Designing a nanobody against ClpS

The target was the bacterial ATP-dependent Clp protease adapter protein ClpS: MPKGKPRAKPEGDVEVVTEKGTRTEKPRLWRVILHNDDYTTMEFVIEVLTSVFNKTAAEATDLMWQVHRRGACVAGVYTHEVAETKIGRVEAMAREAEFPFLATMERDE

The starting nanobody, numbered sequentially along the chain, was: QVQLQESGGGLVQPGGSLRLSCAASGSISSLLLMGWYRQAPGKQREQVATILMYGSINYADSVKGRFTISRDNAKNTVYLQMNSLKPEDTAVYYCNAVKLDEDYELEESWGQGTQVTVSS

A model of the two together, with the target as the first chain:
Amino acid sequence: MPKGKPRAKPEGDVEVVTEKGTRTEKPRLWRVILHNDDYTTMEFVIEVLTSVFNKTAAEATDLMWQVHRRGACVAGVYTHEVAETKIGRVEAMAREAEFPFLATMERDE
Amino acid sequence: QVQLQESGGGLVQPGGSLRLSCAASGSISSLLLMGWYRQAPGKQREQVATILMYGSINYADSVKGRFTISRDNAKNTVYLQMNSLKPEDTAVYYCNAVKLDEDYELEESWGQGTQVTVSS
Repeated sequence: MPKGKPRAKPEGDVEVVTEKGTRTEKPRLWRVILHNDDYTTMEFVIEVLTSVFNKTAAEATDLMWQVHRRGACVAGVYTHEVAETKIGRVEAMAREAEFPFLATMERDE
Repeated sequence: QVQLQESGGGLVQPGGSLRLSCAASGSISSLLLMGWYRQAPGKQREQVATILMYGSINYADSVKGRFTISRDNAKNTVYLQMNSLKPEDTAVYYCNAVKLDEDYELEESWGQGTQVTVSS
């Protein structure tokens, strides 16, 4: 819901932060981050990248190696609602497969 | 190398059903996906359905709701249940598998194909 937008104002009446950035030419974007752990298989990471983030098998393999070697990768950049939905899908897949695989999101600045 | 053996093709009347099977053998550890493609005469091979190791499934739009892919991990076998068959489904159906090799490079394997014919 959310799309409401209080942001801090410069005056003393400011009790809320209005939803801002609304004056930018582009919607604010969020990067989804996939994190390495010692239990999640390489095949599972590739499956997440292909099925949730629409990567080709080759792209997913490269990103899987980035997760393995660097500890994390950016799986994609989306609006807030889309990023939340994709994280929810990753969480459901990880829960079903019983992996501790973690996905998070942060502002793409 | 992965070896793929298809079975279950044949001749069926419109509206009928067939179930294809594809058994994988050989170097089958680290399979990422298995699936089915088909090729009708004079057309390019097209994806029909794929199933990934952890259960993600994708179907071509033309078969959604009529075809179901499933996998028996204990037998390393995938199945394609084809219901409500149409003459347009007539094709050679090929099993496909993709795995990571020991160098973590993608390796693709194909079966020899099984003919499906839907005709009165």

All structures and outcomes below came from computer prediction, and none was confirmed by experiment.

The first step was Tyr54Ile/Leu100Tyr, which, by the model's account, likely weakened binding greatly. In the starting design, which remained the reference, the binder's Tyr54 in CDR2 hydrogen-bonded to target Thr41 and lay against Glu43, Phe44, Glu47, Ala97 and Phe99, while Leu100 in CDR3 met target Ile46. Isoleucine lacks tyrosine's ring and hydroxyl, but the variant could not be placed reliably, so its contacts were unknown.

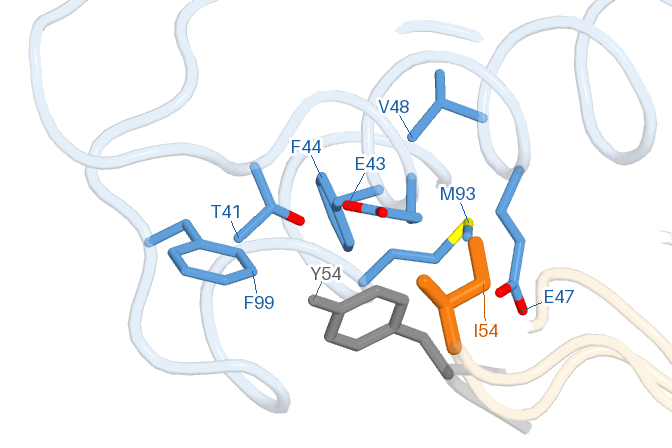
Tyr54Ile laid onto the earlier pose near target Thr41, Phe44 and Phe99, with the old side chain gray, the new one orange and target residues blue. The close-ups each come from a single predicted structure, whose polar contacts are dashed; a bond that most other predictions lack is treated as absent in the text.

When Leu52Tyr was modeled, the complex was stabilized. Leucine at this CDR2 position had touched only target Glu47, whereas tyrosine also reached Thr50. The broader ring probably covered more of that helix. This variant became the reference.

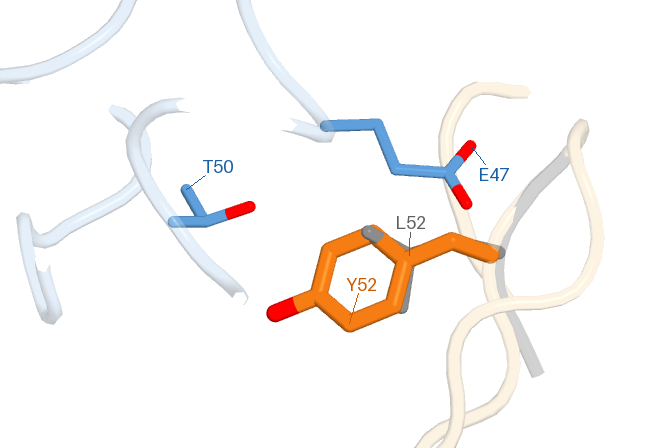
Leu52Tyr with target Glu47 and Thr50.

Relative to the new reference, Tyr52Gly/Leu100Phe/Leu106Trp sharply reduced predicted binding. Glycine lost target Thr50 and only grazed Glu47. In CDR3, Phe100 traded target Glu43 for Thr61 and Met64, and Trp106 left Ala58, reached Ile46 and hydrogen-bonded to Thr61 and the Ala57 backbone. These gains apparently could not offset the missing ring and the loss of the binder's Leu32 contact with target Ile46 and Ser56 bond to target Ser51.

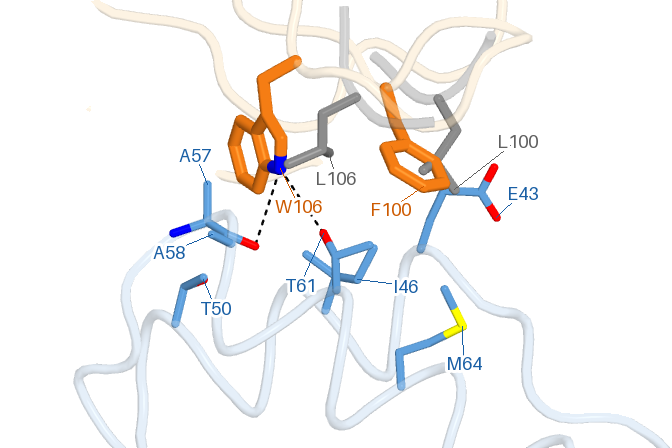
Leu106Trp and Leu100Phe with target Ile46, Ala57, Thr61 and Met64.

The Ser30Tyr/Tyr54Asn/Ser56Glu variant was predicted to bind far worse, and it had no dependable pose. In the reference, Ser30 in CDR1 only brushed target Glu43, but Ser56 in CDR2 hydrogen-bonded to target Glu47 and Ser51. A glutamate there might be repelled by Glu47, and asparagine could hardly fill the space of the Tyr54 ring, although neither effect was isolated.

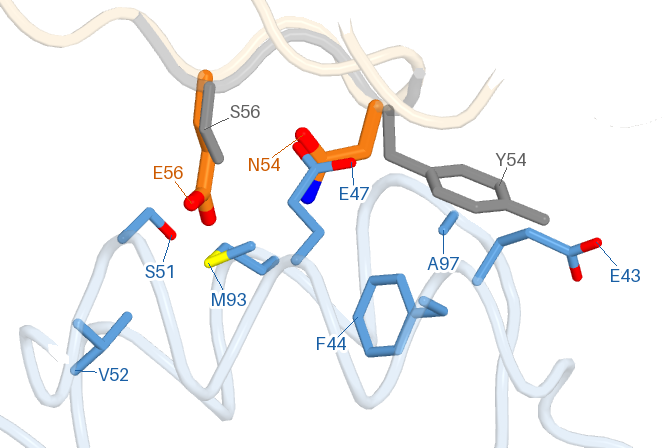
Tyr54Asn and Ser56Glu laid onto the earlier pose, with target Phe44, Glu47 and Ser51.

According to the model, Ser30Ala/Leu32Tyr/Leu106Pro likely diminished binding. Ala30 made no lasting contact, Tyr32 in CDR1 kept target Ile46 but swapped Glu43 for Glu47, and Pro106 kept Ala57 but lost Ala58. The binder's Asp103 and Tyr104 gained backbone hydrogen bonds with target Trp65 and Thr61, yet its Met53 lost one with Glu47 and its Leu100 left Ile46. Proline restricts the backbone and may have contributed to this rearrangement.

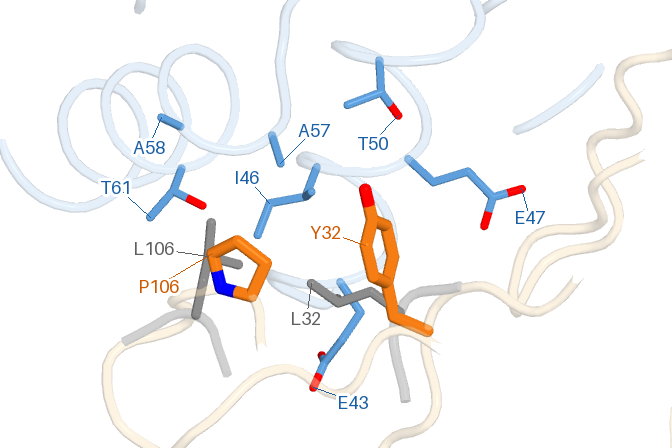
Leu32Tyr and Leu106Pro with target Ile46, Glu47, Ala57 and Ala58.

Modeling Leu32Met/Leu100Ile/Leu106Ile gave a strongly destabilized complex. Met32 and Ile100 both kept target Ile46 but lost Glu43, and Ile106 lost Ala58. All the new side chains were still hydrophobic and similar in size, which suggested that leucine's particular shape mattered in at least one place. Isoleucine branches closer to the backbone, and methionine is unbranched.

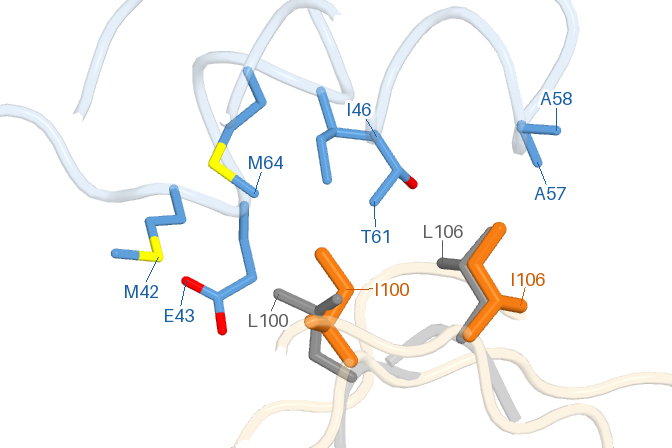
Leu100Ile and Leu106Ile with target Glu43, Ile46, Ala57 and Ala58.

The predicted effect of Tyr52Phe/Asn58Ile was to improve binding. Phe52 kept the contacts with target Glu47 and Thr50, so the tyrosine hydroxyl seemed dispensable. Asn58 in CDR2 had made no consistent contact, whereas isoleucine lightly touched target Thr50 and Ser51. A more nonpolar covering may have suited this end of the helix, though the gain could not be assigned to either replacement. Both entered the reference.

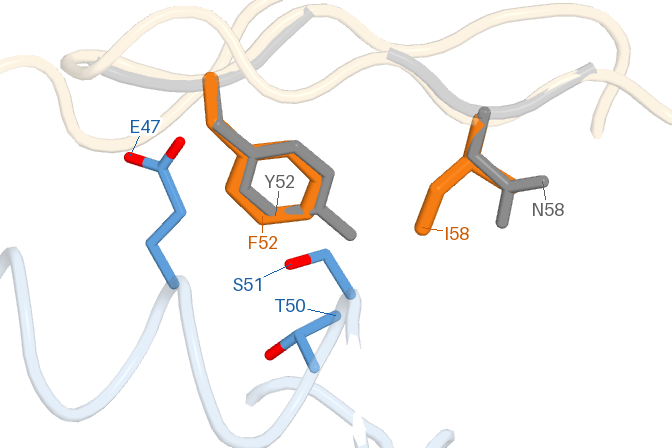
Tyr52Phe and Asn58Ile with target Glu47, Thr50 and Ser51.

The Asp103Gly/Leu106Phe variant was expected to bind worse than that reference. Binder position 103 stayed clear of the target either way, while Phe106 kept target Ala57 and exchanged Ala58 for Ile46. The ring may have fitted the alanine pair less well than leucine, or glycine may have loosened CDR3.

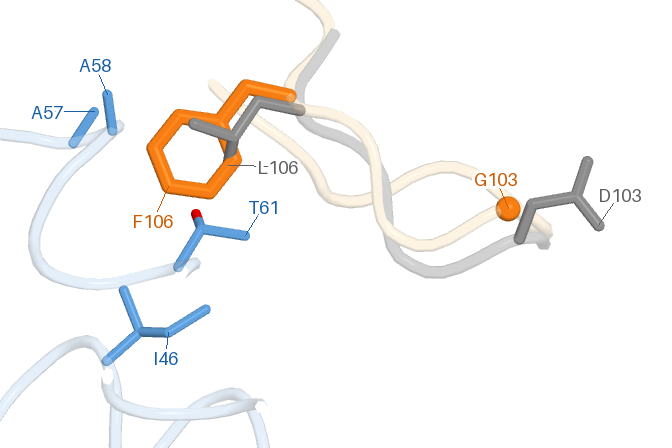
Leu106Phe and Asp103Gly with target Ile46, Ala57 and Ala58.

The model indicated that Leu32Val/Leu100Arg/Tyr104Phe likely weakened binding. Val32 retained target Glu43 and Ile46, and Phe104 in CDR3 retained Met42 and Trp65. Arg100 formed a salt bridge with target Glu43 and touched Met42 but left Ile46, while the binder's Leu106 moved from target Ala58 to Ile46. A surface salt bridge competes with water and may not have repaid the lost hydrophobic contact.

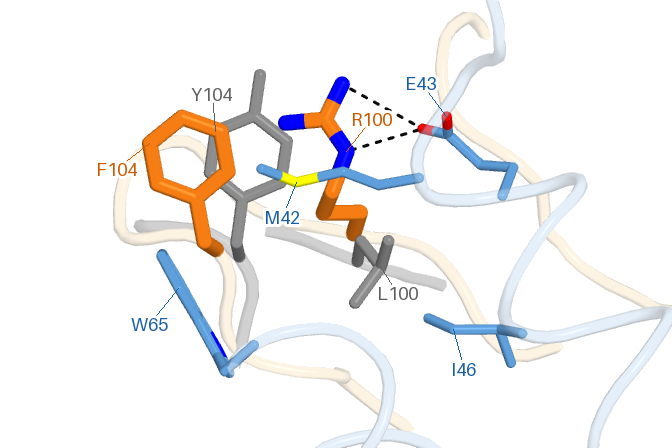
Tyr104Phe and Leu100Arg with target Met42, Glu43, Ile46 and Trp65.

When Leu32Trp was modeled on its own, the complex was greatly destabilized. Tryptophan kept target Ile46, lost Glu43 and extended to Thr50 and Ala57, and the binder's Leu106 lost target Ala58. The large indole probably crowded its neighbors, so reaching farther across the target did not mean fitting it better.

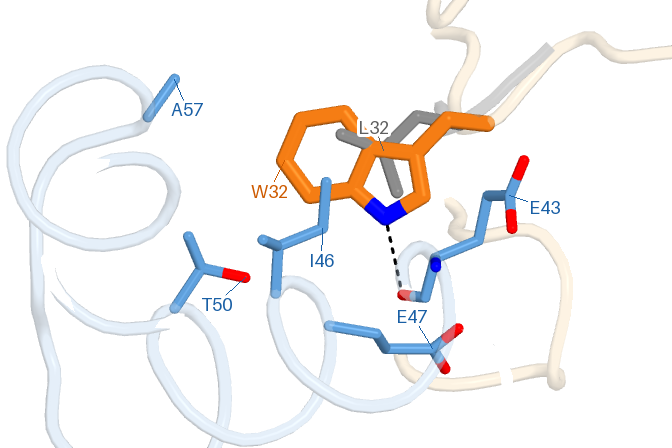
Leu32Trp with target Glu43, Ile46, Thr50 and Ala57.

Asp103Tyr did essentially nothing to predicted binding and was not kept. Neither side chain made a persistent contact with the target, which probably explained why this CDR3 position accepted such a change in size and charge.

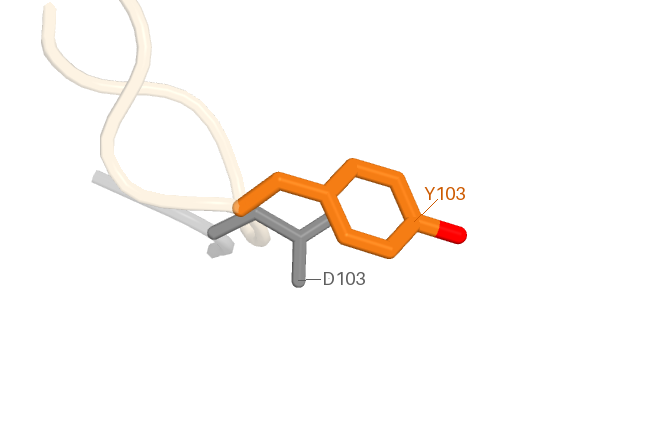
Asp103Tyr, with no target residue near enough to be drawn.

The Ser56Val/Ile58Gln variant bound worse in the prediction. Val56 kept the backbone hydrogen bond to target Glu47 and touched Ser51 and Met93, but without a hydroxyl it lost the side-chain bonds to Glu47 and Ser51. Gln58 skimmed target Thr50 and Ser51 much as isoleucine had, and the binder's Tyr54 lost target Ala97. The missing hydroxyl was a plausible cause, though it was not tested alone.

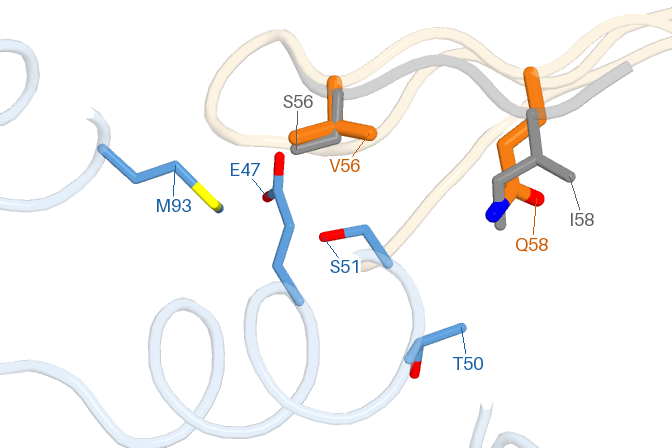
Ser56Val and Ile58Gln with target Glu47, Thr50, Ser51 and Met93.

Judging from the model, Ile58Leu/Leu100Asn/Tyr104Gly likely diminished binding severely. Asn100 lost target Glu43 and Ile46, and Gly104 lost Met42 and Trp65. The nanobody shifted, bringing Leu58 from target Thr50 and Ser51 to Ile46 and Ala57, while its Leu32 lost Ile46 and its Leu106 lost Ala58. The two large CDR3 side chains had probably helped fix its orientation.

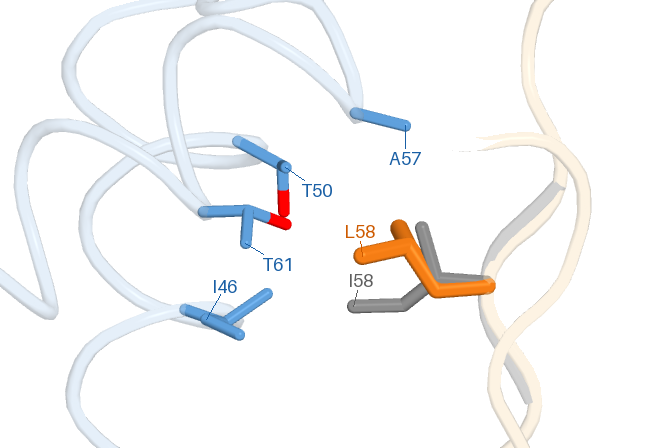
Ile58Leu with target Ile46, Thr50 and Ala57, the old binder laid onto the new pose.

With Phe52His/Gly55Arg/Tyr104Arg, the modeled complex was much less stable. His52 stayed against target Glu47 but replaced its packing against Thr50 with a hydrogen bond, and Arg55 in CDR2 simply kept glycine's backbone bond to Glu47. Arg104 held target Trp65 but lost Met42, and the binder's Leu100 lost target Ile46. Polar and charged groups seemed poor substitutes for the nonpolar faces of the rings.

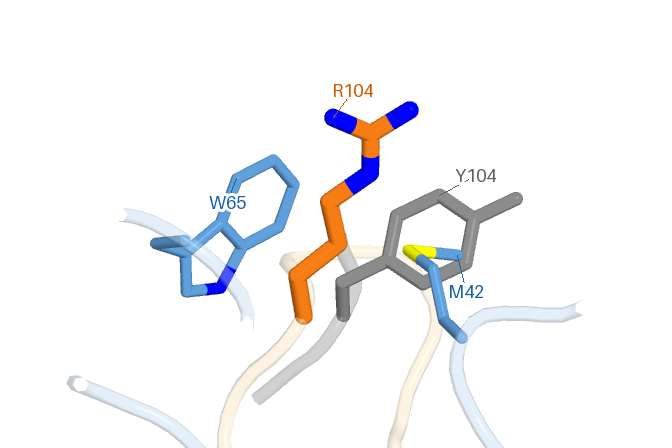
Tyr104Arg with target Met42 and Trp65.

Tyr54Asn/Gly55Val/Ile58Leu reduced predicted binding by a wide margin, and the model found no trustworthy arrangement for the pair. The ring at binder position 54 was again missing. Gly55 had bonded to target Glu47 through its backbone, and a branched valine may also have strained that part of CDR2. The part played by Leu58, near target Thr50 and Ser51 in the reference pose, was unknown.

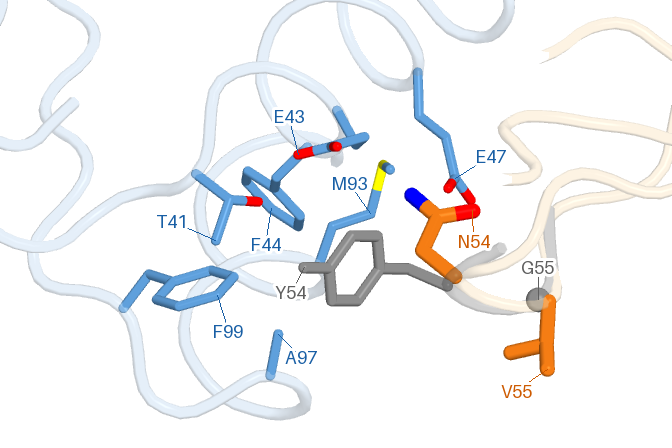
Tyr54Asn and Gly55Val laid onto the earlier pose, with target Thr41, Phe44, Glu47 and Phe99.

The Tyr54His variant was computed to bind far worse. Histidine still met target Phe44, Glu47 and Phe99 and added a hydrogen bond to Glu47, but it lost Glu43, Ala97 and the bond to Thr41. The binder's Met53 also lost its hold on target Glu43 and Glu47, and its Ser56 lost the bond to Ser51. The smaller ring apparently could not span the site and keep the rest of CDR2 seated.

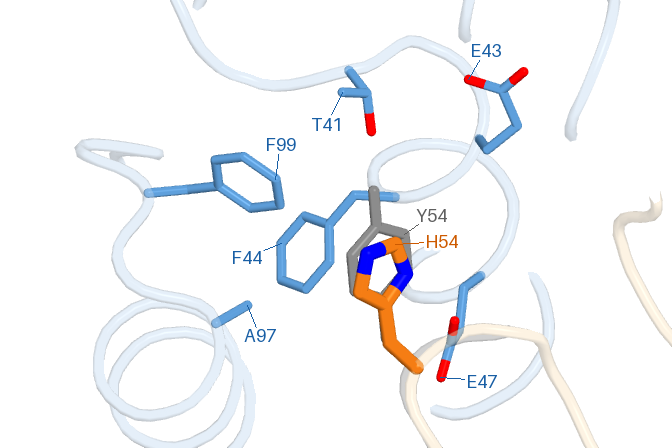
Tyr54His with target Thr41, Glu43, Phe44, Glu47, Ala97 and Phe99.

By the model's reckoning, Tyr54Leu likely weakened binding drastically, and no reliable pose emerged. Leucine is hydrophobic but has neither a flat ring to lay against target Phe44 and Phe99 nor a hydroxyl for Thr41. Together with the histidine result, this suggested that the site needed tyrosine's combination of length, aromatic surface and polar tip.

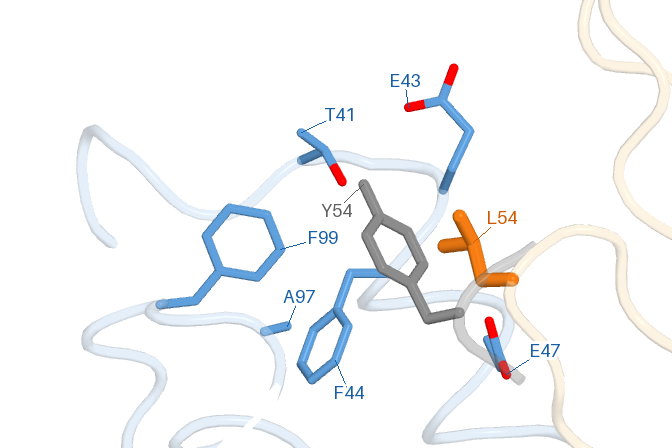
Tyr54Leu laid onto the earlier pose, with target Thr41, Phe44 and Phe99.

When Leu100Trp/Tyr104Ile was modeled, the complex was heavily destabilized. Trp100 kept target Glu43 and Ile46 and added Thr61 and Met64, while Ile104 kept Trp65 but lost Met42. Farther away, the binder's Leu32 lost target Ile46, its Tyr54 lost Ala97 and its Ser56 lost the bond to Ser51. As with the earlier Phe100, extra bulk may have levered the other loops out of position.

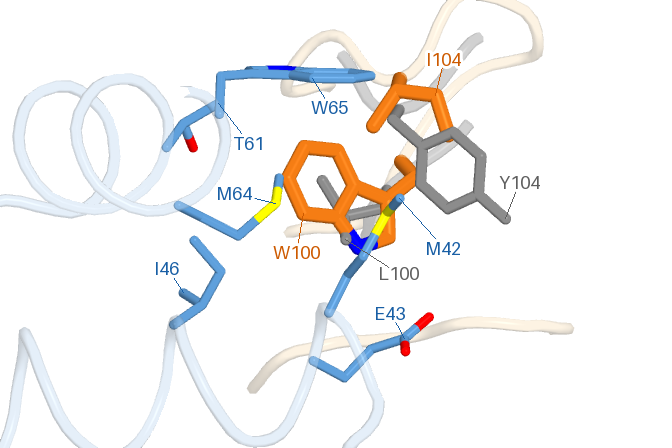
Leu100Trp and Tyr104Ile with target Met42, Ile46, Thr61, Met64 and Trp65.

The effect of Leu31Phe/Lys99Arg/Glu102Asp was to improve predicted binding, and the variant became the reference. Binder position 31 in CDR1 and positions 99 and 102 in CDR3 made no sustained contact with the target before or after, so the contacts did not explain the gain. An indirect influence on loop shape was possible.

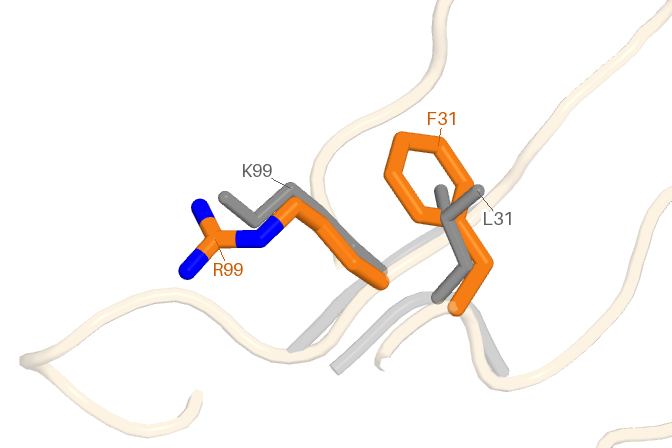
Leu31Phe and Lys99Arg, with no target residue near enough to be drawn.

This reference was the best design overall, with a confidently modeled interface and far better predicted binding than the start. It carried Leu31Phe/Leu52Phe/Asn58Ile/Lys99Arg/Glu102Asp, and its sequence was: QVQLQESGGGLVQPGGSLRLSCAASGSISSFLLMGWYRQAPGKQREQVATIFMYGSIIYADSVKGRFTISRDNAKNTVYLQMNSLKPEDTAVYYCNAVRLDDDYELEESWGQGTQVTVSS

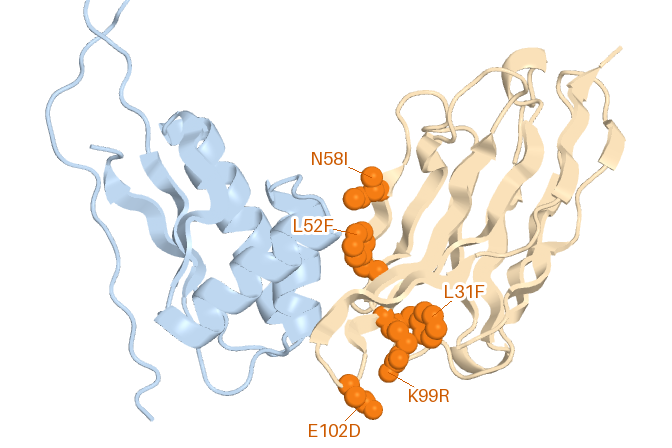
The final complex, with the target pale blue, the binder pale orange and the side chains that differ from the start as orange spheres.

Taken together, the predictions favored a binder that closely fitted the ClpS helix bearing Glu43, Ile46, Glu47, Thr50 and Ser51. In CDR2 they favored Tyr54 above all, with its ring against target Phe44, Ala97 and Phe99 and its hydrogen bond to Thr41. Around it, binder residues 53 to 56 held target Glu47 through backbone hydrogen bonds, and the small Ser56 supplied a hydroxyl for Glu47 and Ser51. An aromatic ring at binder position 52 suited target Glu47 and Thr50, with phenylalanine accompanied by Ile58 beside target Ser51.

In CDR1 and CDR3, the predictions favored leucines at binder positions 32 and 100 against target Glu43 and Ile46, a leucine at 106 against target Ala57 and Ala58, and an aromatic residue at 104 across target Met42 and Trp65. They disfavored every replacement tried for Tyr54, as well as variants that enlarged or reshaped the leucines or traded nonpolar packing for polar contacts, although much of that evidence came from combined replacements. New contacts generally did not help when established ones were lost, and the room for change lay mainly at the edge of the interface and outside it.